Engineer: The target is a DUF5804 family protein from Methanomicrobiaceae, and the site is a helical part of its surface with both charged and aromatic side chains.

The target sequence is: MKVLLIQKEGVDLHSTLLASETSREVLRFYHPKKTDWGVCIEASTLGSALSVVSELKWYIQRYVSQPLCLLSNGIICTPAYAGIIYEREGSVHDSWDLEILYGIKYHTVMDRIVVTPDSAINDISEFSSDMDRTFRARCLIDDLEKMK

The starting design, a 76-residue minibinder, is: NSPAEDAALIAEIEAAKAELEILDDEGMRAYNILADYGRDKLSDEEYDALEAELKRLQKEWSRVERALRRAKRRLQ

Predicted starting complex, target first:
Amino acid sequence: MKVLLIQKEGVDLHSTLLASETSREVLRFYHPKKTDWGVCIEASTLGSALSVVSELKWYIQRYVSQPLCLLSNGIICTPAYAGIIYEREGSVHDSWDLEILYGIKYHTVMDRIVVTPDSAINDISEFSSDMDRTFRARCLIDDLEKMK
Amino acid sequence: NSPAEDAALIAEIEAAKAELEILDDEGMRAYNILADYGRDKLSDEEYDALEAELKRLQKEWSRVERALRRAKRRLQ
């Protein structure tokens, strides 16, 4: 499992996390890897991934544009969605209708769109073609409130 | 759920949201002092006290946030 921390504009998140005594202590048993969009942290369990997000709460609020989780089955999701999976002992829905497509450009989240079954394929393709990469994440309604 | 059970859950959710706002404000205040001043400008005692307070607030935030998620699921 992985925690994906997408940095805010103008932030070198890897350097920022390693410069702080508090965040180094949280991450001392992890090997945070620098990426061109932020930091990737490997976690052995869903519980440990959620603990990292919680224990870095105020670093995430200040320096992270979007935290995401990569589940062992390859699903990318928000921490809120991952929290529901954790409370249900890892029972993942076979399908899920609500997603956010995060567009990465210039090392950060440039833009995002909501994806539902009604979303036009051309709109998704056009959005993605403008970006260096995208992350398509399962989310909760609460995550949409944060986009405003 | 009965209407009374739903009302109790909604009240629990609103109380948890209010507590999370308080914890967010306190945590960001402590974090900003640590980030802006550091050990260069704080005594070791002041720095360690703020770090301990930030750790306490992180744990409490996590506890309340889990309770909020649980209450929201019970409304479904």

Analyst: Every structure and every effect on binding here is computed, and none is measured. Each round compares an edit with the parent sequence, meaning the best design so far. At first that is the starting design, which cannot be placed on the target with confidence.

Engineer: Is Q58M, in the binder's second helix, expected to keep, gain or lose binding?

Analyst: It is predicted to gain a great deal. With glutamine there is no reliable pose, while methionine lies against the target's E55 and W58. A flexible, nonpolar side chain probably suits the tryptophan ring better than a polar amide does. Q58M is carried into the parent sequence.

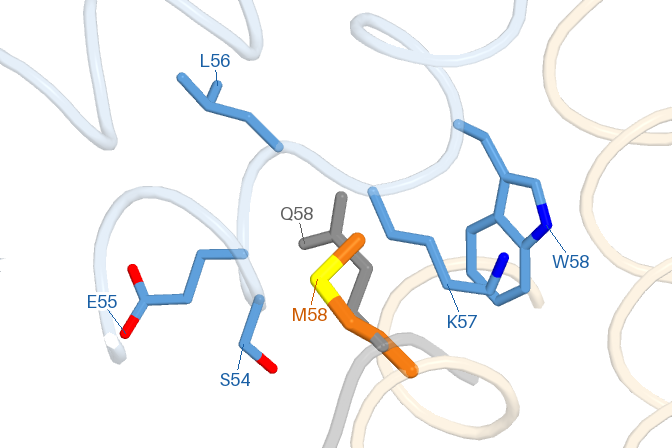
Q58M, with the old side chain in gray, the new one in orange, and target residues S54, E55, L56, K57 and W58 in blue. Here and below, any dashes link polar atoms that lie close in one sampled model; the description keeps to bonds found in a majority of the models.

Engineer: D24E, in the binder's first helix: keep or toss?

Analyst: Toss; predicted binding worsens sharply. The binder's D24 forms a salt bridge with the target's K57 and hydrogen bonds with its W58, including a backbone bond. With glutamate, no dependable pose emerges. The charge is unchanged, so the extra length may be what spoils the geometry.

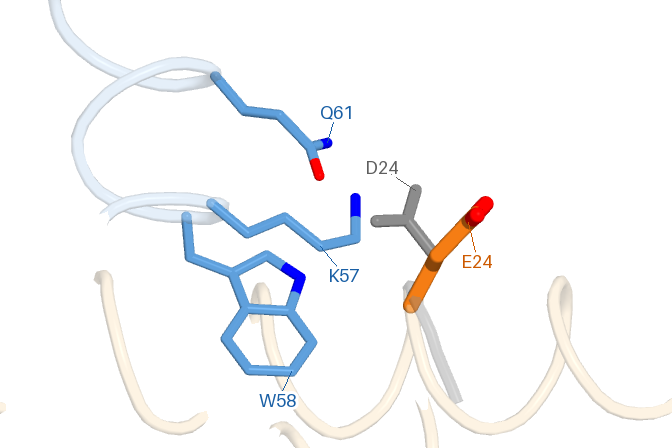
D24E laid onto the parent's pose, beside target K57, W58 and Q61.

Engineer: Would D24Q be a step backward for this binder?

Analyst: Yes, a large one in the predictions. The binder takes a different pose, with Q24 resting on the target's E145 and hydrogen bonding to its K148. A neutral amide cannot replace the salt bridge to target K57, which may be why the binder moves.

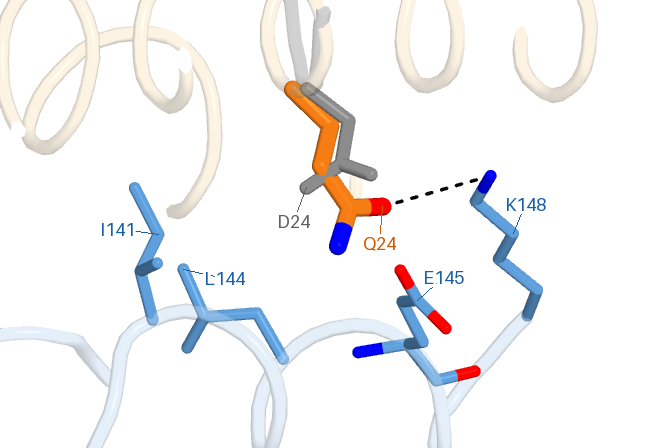
D24Q with the parent binder laid onto the variant's pose, near target I141, L144, E145 and K148.

Engineer: Would D24A disrupt binding to the target?

Analyst: Yes, modelled binding is badly disrupted, and the binder's placement becomes uncertain. Alanine favors helices, but its methyl group cannot reproduce aspartate's polar contacts with target K57 and W58. Simply being short does not appear to be enough.

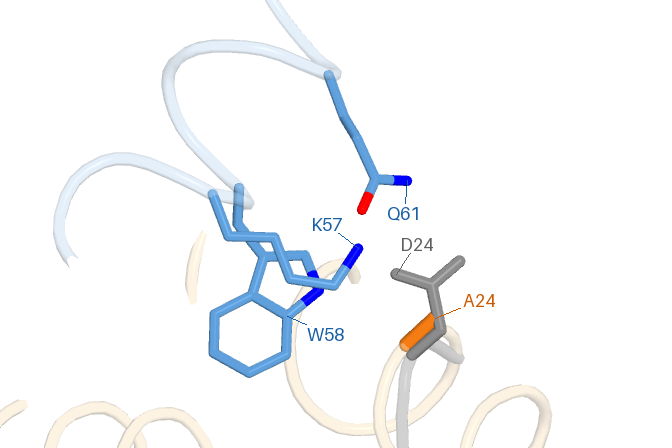
D24A laid onto the parent's pose, beside target K57, W58 and Q61.

Engineer: Should we expect D24L to keep, gain or lose binding?

Analyst: It is expected to lose heavily. The aspartate's links to target K57 and W58 give way to a different pose, where leucine sits against target I141, L144 and E145. Nonpolar packing elsewhere seems a poor exchange for the original polar contacts.

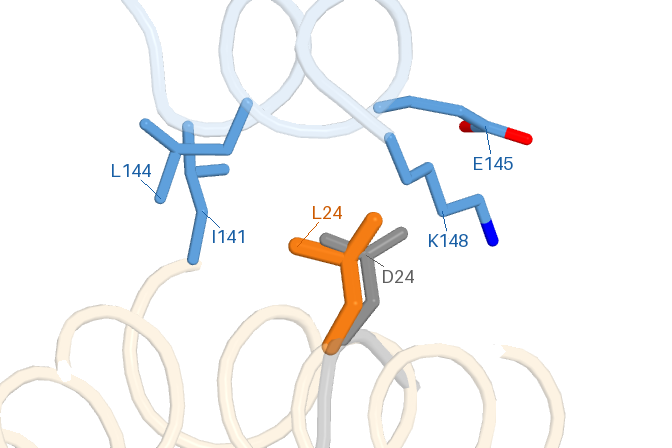
D24L with the parent binder laid onto the variant's pose, near target I141, L144, E145 and K148.

Engineer: M28W, in the first helix: keep or toss, binding-wise?

Analyst: Toss; computed binding is far worse. The binder's M28 fits against target W58, Q61 and R62, whereas the tryptophan variant has no convincing pose. Methionine can bend to follow that surface, and a large, rigid ring probably cannot.

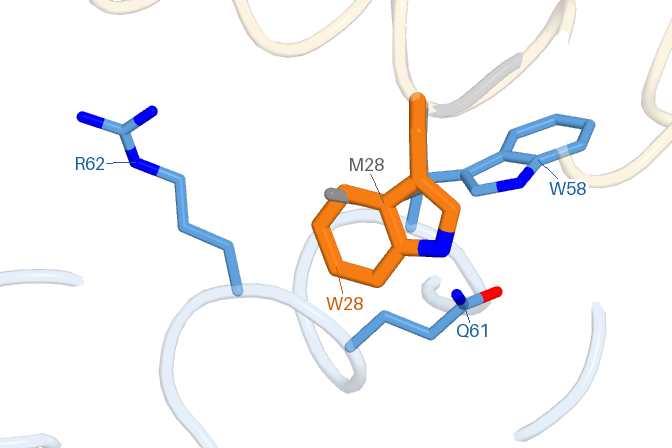
M28W laid onto the parent's pose, beside target W58, Q61 and R62.

Engineer: Would L54Y, in the second helix, set the binder back?

Analyst: Yes, predicted binding worsens. Tyrosine touches the target's W58 as leucine does, but the binder's D24 loses its backbone hydrogen bond with that tryptophan, and the binder's A35 comes away from target R62. The bulkier ring may nudge the first helix out of place.

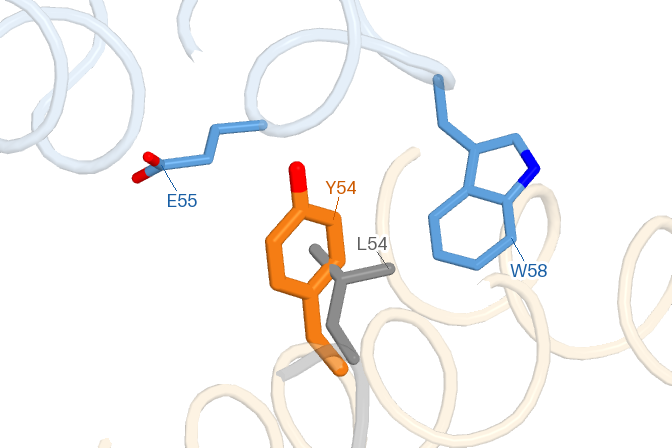
L54Y beside target E55 and W58.

Engineer: Would D36L, in the first helix, disrupt binding?

Analyst: Yes, severely, according to the model. The binder's D36 forms a salt bridge with target R62, and with leucine there the complex has no trustworthy arrangement. The likely cause is that the arginine loses a negatively charged partner.

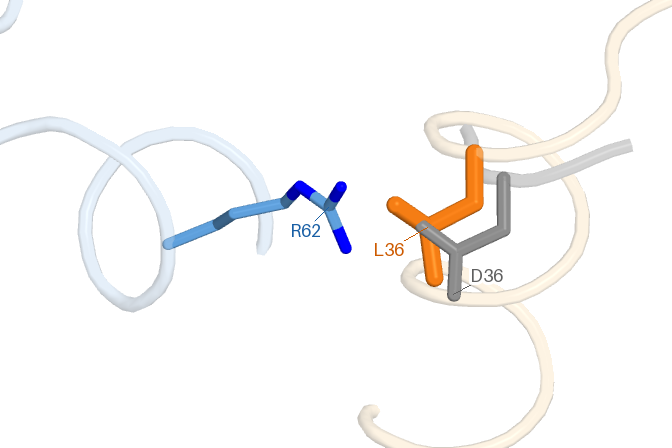
D36L laid onto the parent's pose, beside target R62.

Engineer: Next door on the binder, is A35L likely to keep, gain or lose binding?

Analyst: It is predicted to lose a lot. Alanine sits against target R62, and leucine reaches target Y63 as well. Meanwhile the binder's Y31 leaves target R62 and touches target T22, while the binder's E51 stops packing against that threonine. Leucine may be crowding its neighbors in a space better suited to alanine.

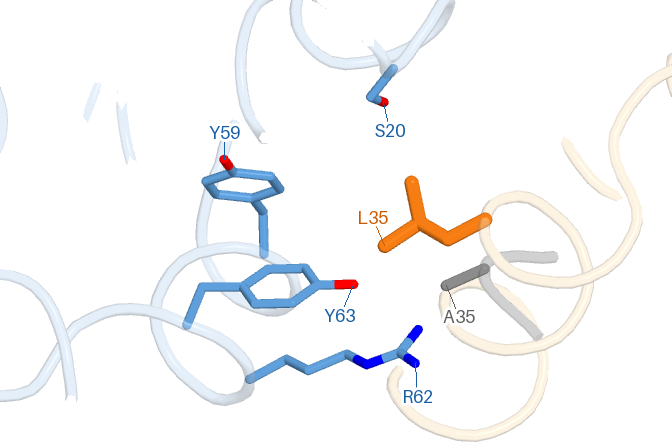
A35L among target S20, Y59, R62 and Y63.

Engineer: L57S, in the second helix: keep or toss?

Analyst: Toss; expected binding falls steeply. The binder's L57 leans on target W58, whereas serine makes no consistent contact with the target. Packing between binder E51 and target T22 also goes. A small polar side chain probably leaves a gap in the nonpolar cover around the tryptophan.

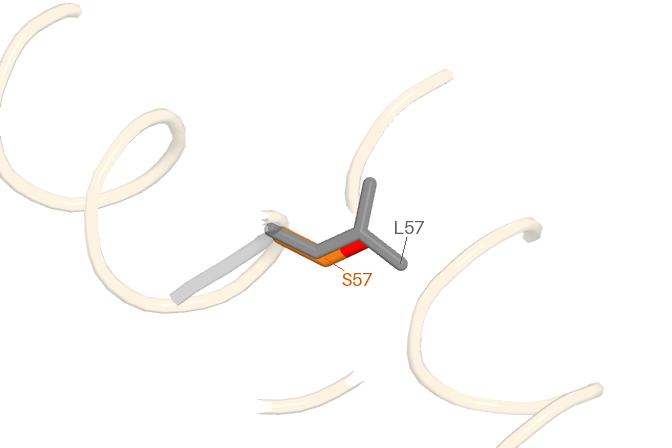
L57S with the parent binder laid onto the variant's pose, and no target residue near enough to draw.

Engineer: Would M58R be a step backward?

Analyst: Yes, modelled binding is much worse. The binder's M58 packs against target E55 and W58, and the arginine variant cannot be placed reliably. Arginine could in principle pair with that glutamate, but its result, together with the original glutamine's, suggests that nonpolar packing matters more here.

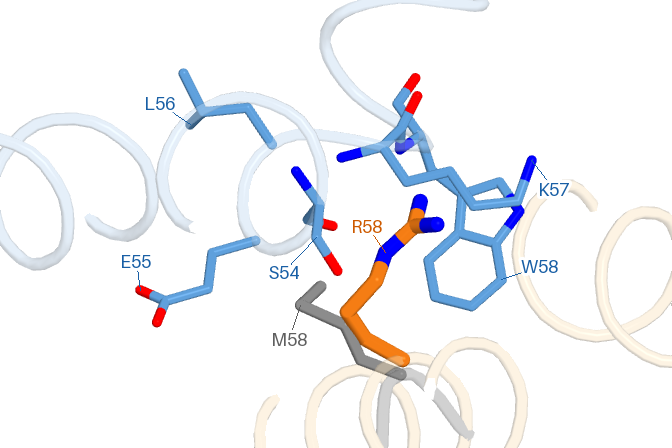
M58R laid onto the parent's pose, beside target S54, E55, L56, K57 and W58.

Engineer: Would Y31A, in the first helix, disrupt binding?

Analyst: Yes, the predicted disruption is large. The binder's Y31 spans target W58, Y59 and R62, while alanine reaches only the tryptophan. Elsewhere, binder L54 meets target Y59, binder W61 meets target W58, and binder E51 trades packing on target T22 for a hydrogen bond. These adjustments apparently cannot replace the ring's broad surface.

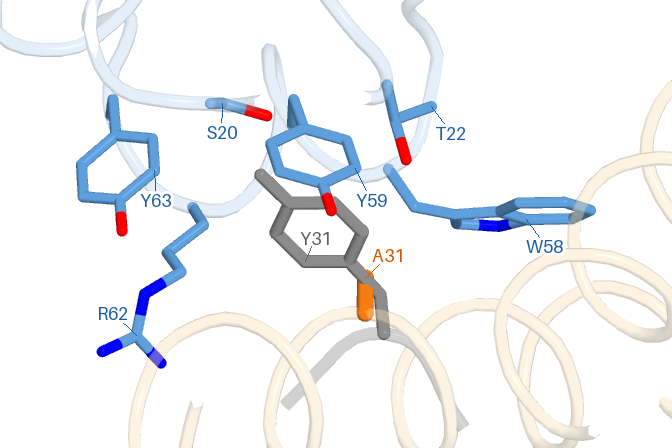
Y31A among target S20, T22, W58, Y59, R62 and Y63.

Engineer: And is Y31F expected to keep, gain or lose binding?

Analyst: It is expected to gain. Phenylalanine retains tyrosine's contacts with target W58, Y59 and R62 and adds target Y63. Binder E51 switches from packing against target T22 to hydrogen bonding with it, while binder D24 loses its backbone bond with target W58 and binder Y47 eases off target E21. Dropping the hydroxyl may let the ring settle better among the target's aromatic side chains. Y31F joins Q58M in the parent sequence.

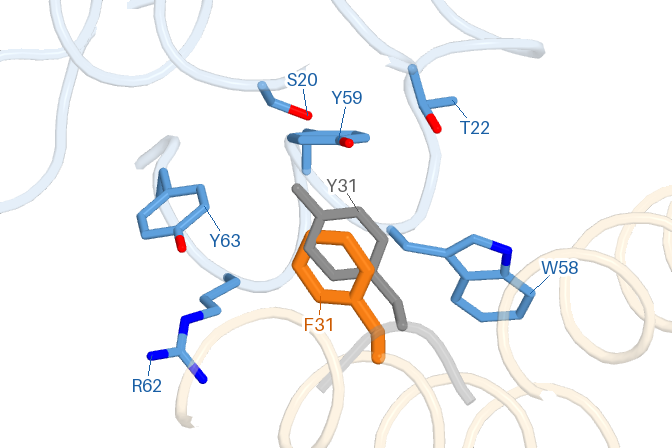
Y31F among target S20, T22, W58, Y59, R62 and Y63.

Engineer: S62M, in the second helix: keep or toss?

Analyst: Either, as computed binding is about the same. Serine only grazes target S54, and methionine packs against it. The binder's D24 also picks up hydrogen bonds with target W58 and Q61. The contacts do not explain why this brings no clear benefit. The parent sequence retains S62.

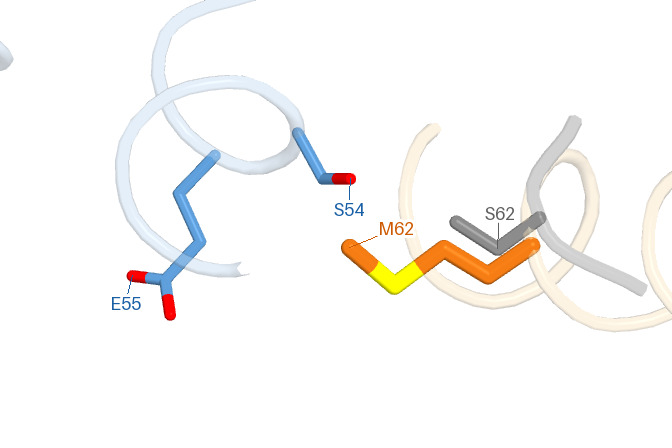
S62M beside target S54 and E55.

Engineer: Would Y47N, also in the second helix, be a step backward?

Analyst: Yes, binding is predicted to weaken. Tyrosine just brushes target E21, and asparagine has no lasting target contact. Binder M58 gains packing against target K57 and W58, but the hydrogen bond from binder E51 to target T22 is lost, as is the salt bridge from binder R73 to target E87. The effect may be indirect, since asparagine is a poor helix former and could alter how this helix sits. Y47 stays in the parent sequence.

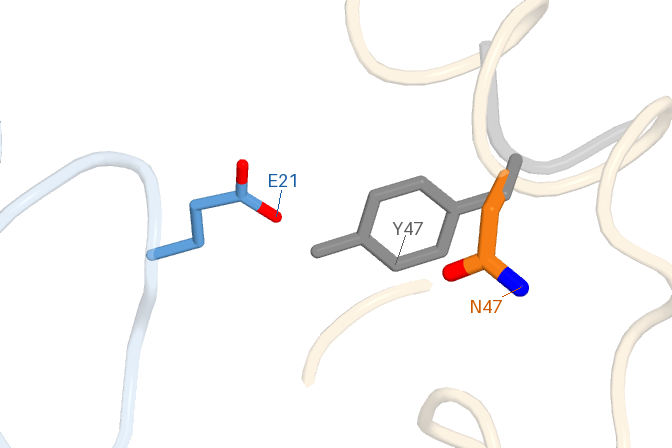
Y47N beside target E21.

Engineer: Would D24L disrupt binding now that the parent sequence carries F31?

Analyst: Yes, predicted binding again drops sharply. In this parent sequence, D24 holds its salt bridge with target K57, and the leucine variant has no credible pose. That points again to the charge pair as an anchor.

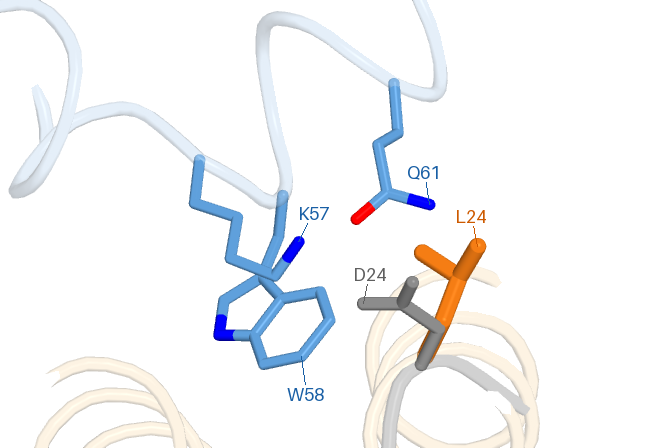
D24L laid onto the pose of the parent carrying F31, beside target K57, W58 and Q61.

Engineer: Which design comes out best overall?

Analyst: The one carrying Q58M and Y31F. Its predicted binding is far better than the starting design's, and its interface is modelled with confidence.

Its sequence is: NSPAEDAALIAEIEAAKAELEILDDEGMRAFNILADYGRDKLSDEEYDALEAELKRLMKEWSRVERALRRAKRRLQ

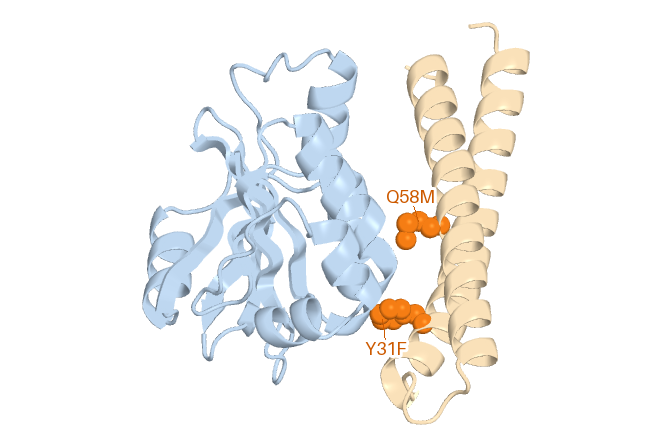
The whole final complex, with the target in pale blue, the binder in pale orange, and the binder's changed side chains, F31 and M58, as orange spheres.

Engineer: So what does this target want from a binder?

Analyst: The predictions favor well-fitted nonpolar side chains around the target's W58 and R62. On the binder's first helix, that means flexible methionine at 28, small alanine at 35, and an aromatic ring at 31, where phenylalanine beats tyrosine. On its second helix, they favor leucine at 54 by target W58 and methionine at 58 by target E55. Leucine is also much preferred to serine at binder position 57, although it is not among the final design's contacts.

Flanking that core, they favor aspartates at binder positions 24 and 36, paired with target K57 and R62 respectively. The final model also has salt bridges from binder R39 to target E21, binder R69 and R73 to target E87, and binder K72 to target D142. Binder W61 rests on target K57, binder N32 hydrogen bonds to target R62, and binder E51 does so to target T22, despite lying near the like charge of target E21. No edit tests these additional contacts directly, so their individual worth is unknown.

The predictions argue against lengthening or neutralizing the binder's D24, removing its charge at 36, adding bulk at 28, 35 or 54, cutting back 31 or 57, and placing glutamine or arginine at 58 or asparagine at 47. Extra contact alone, as with S62M or A35L, does not assure better predicted binding.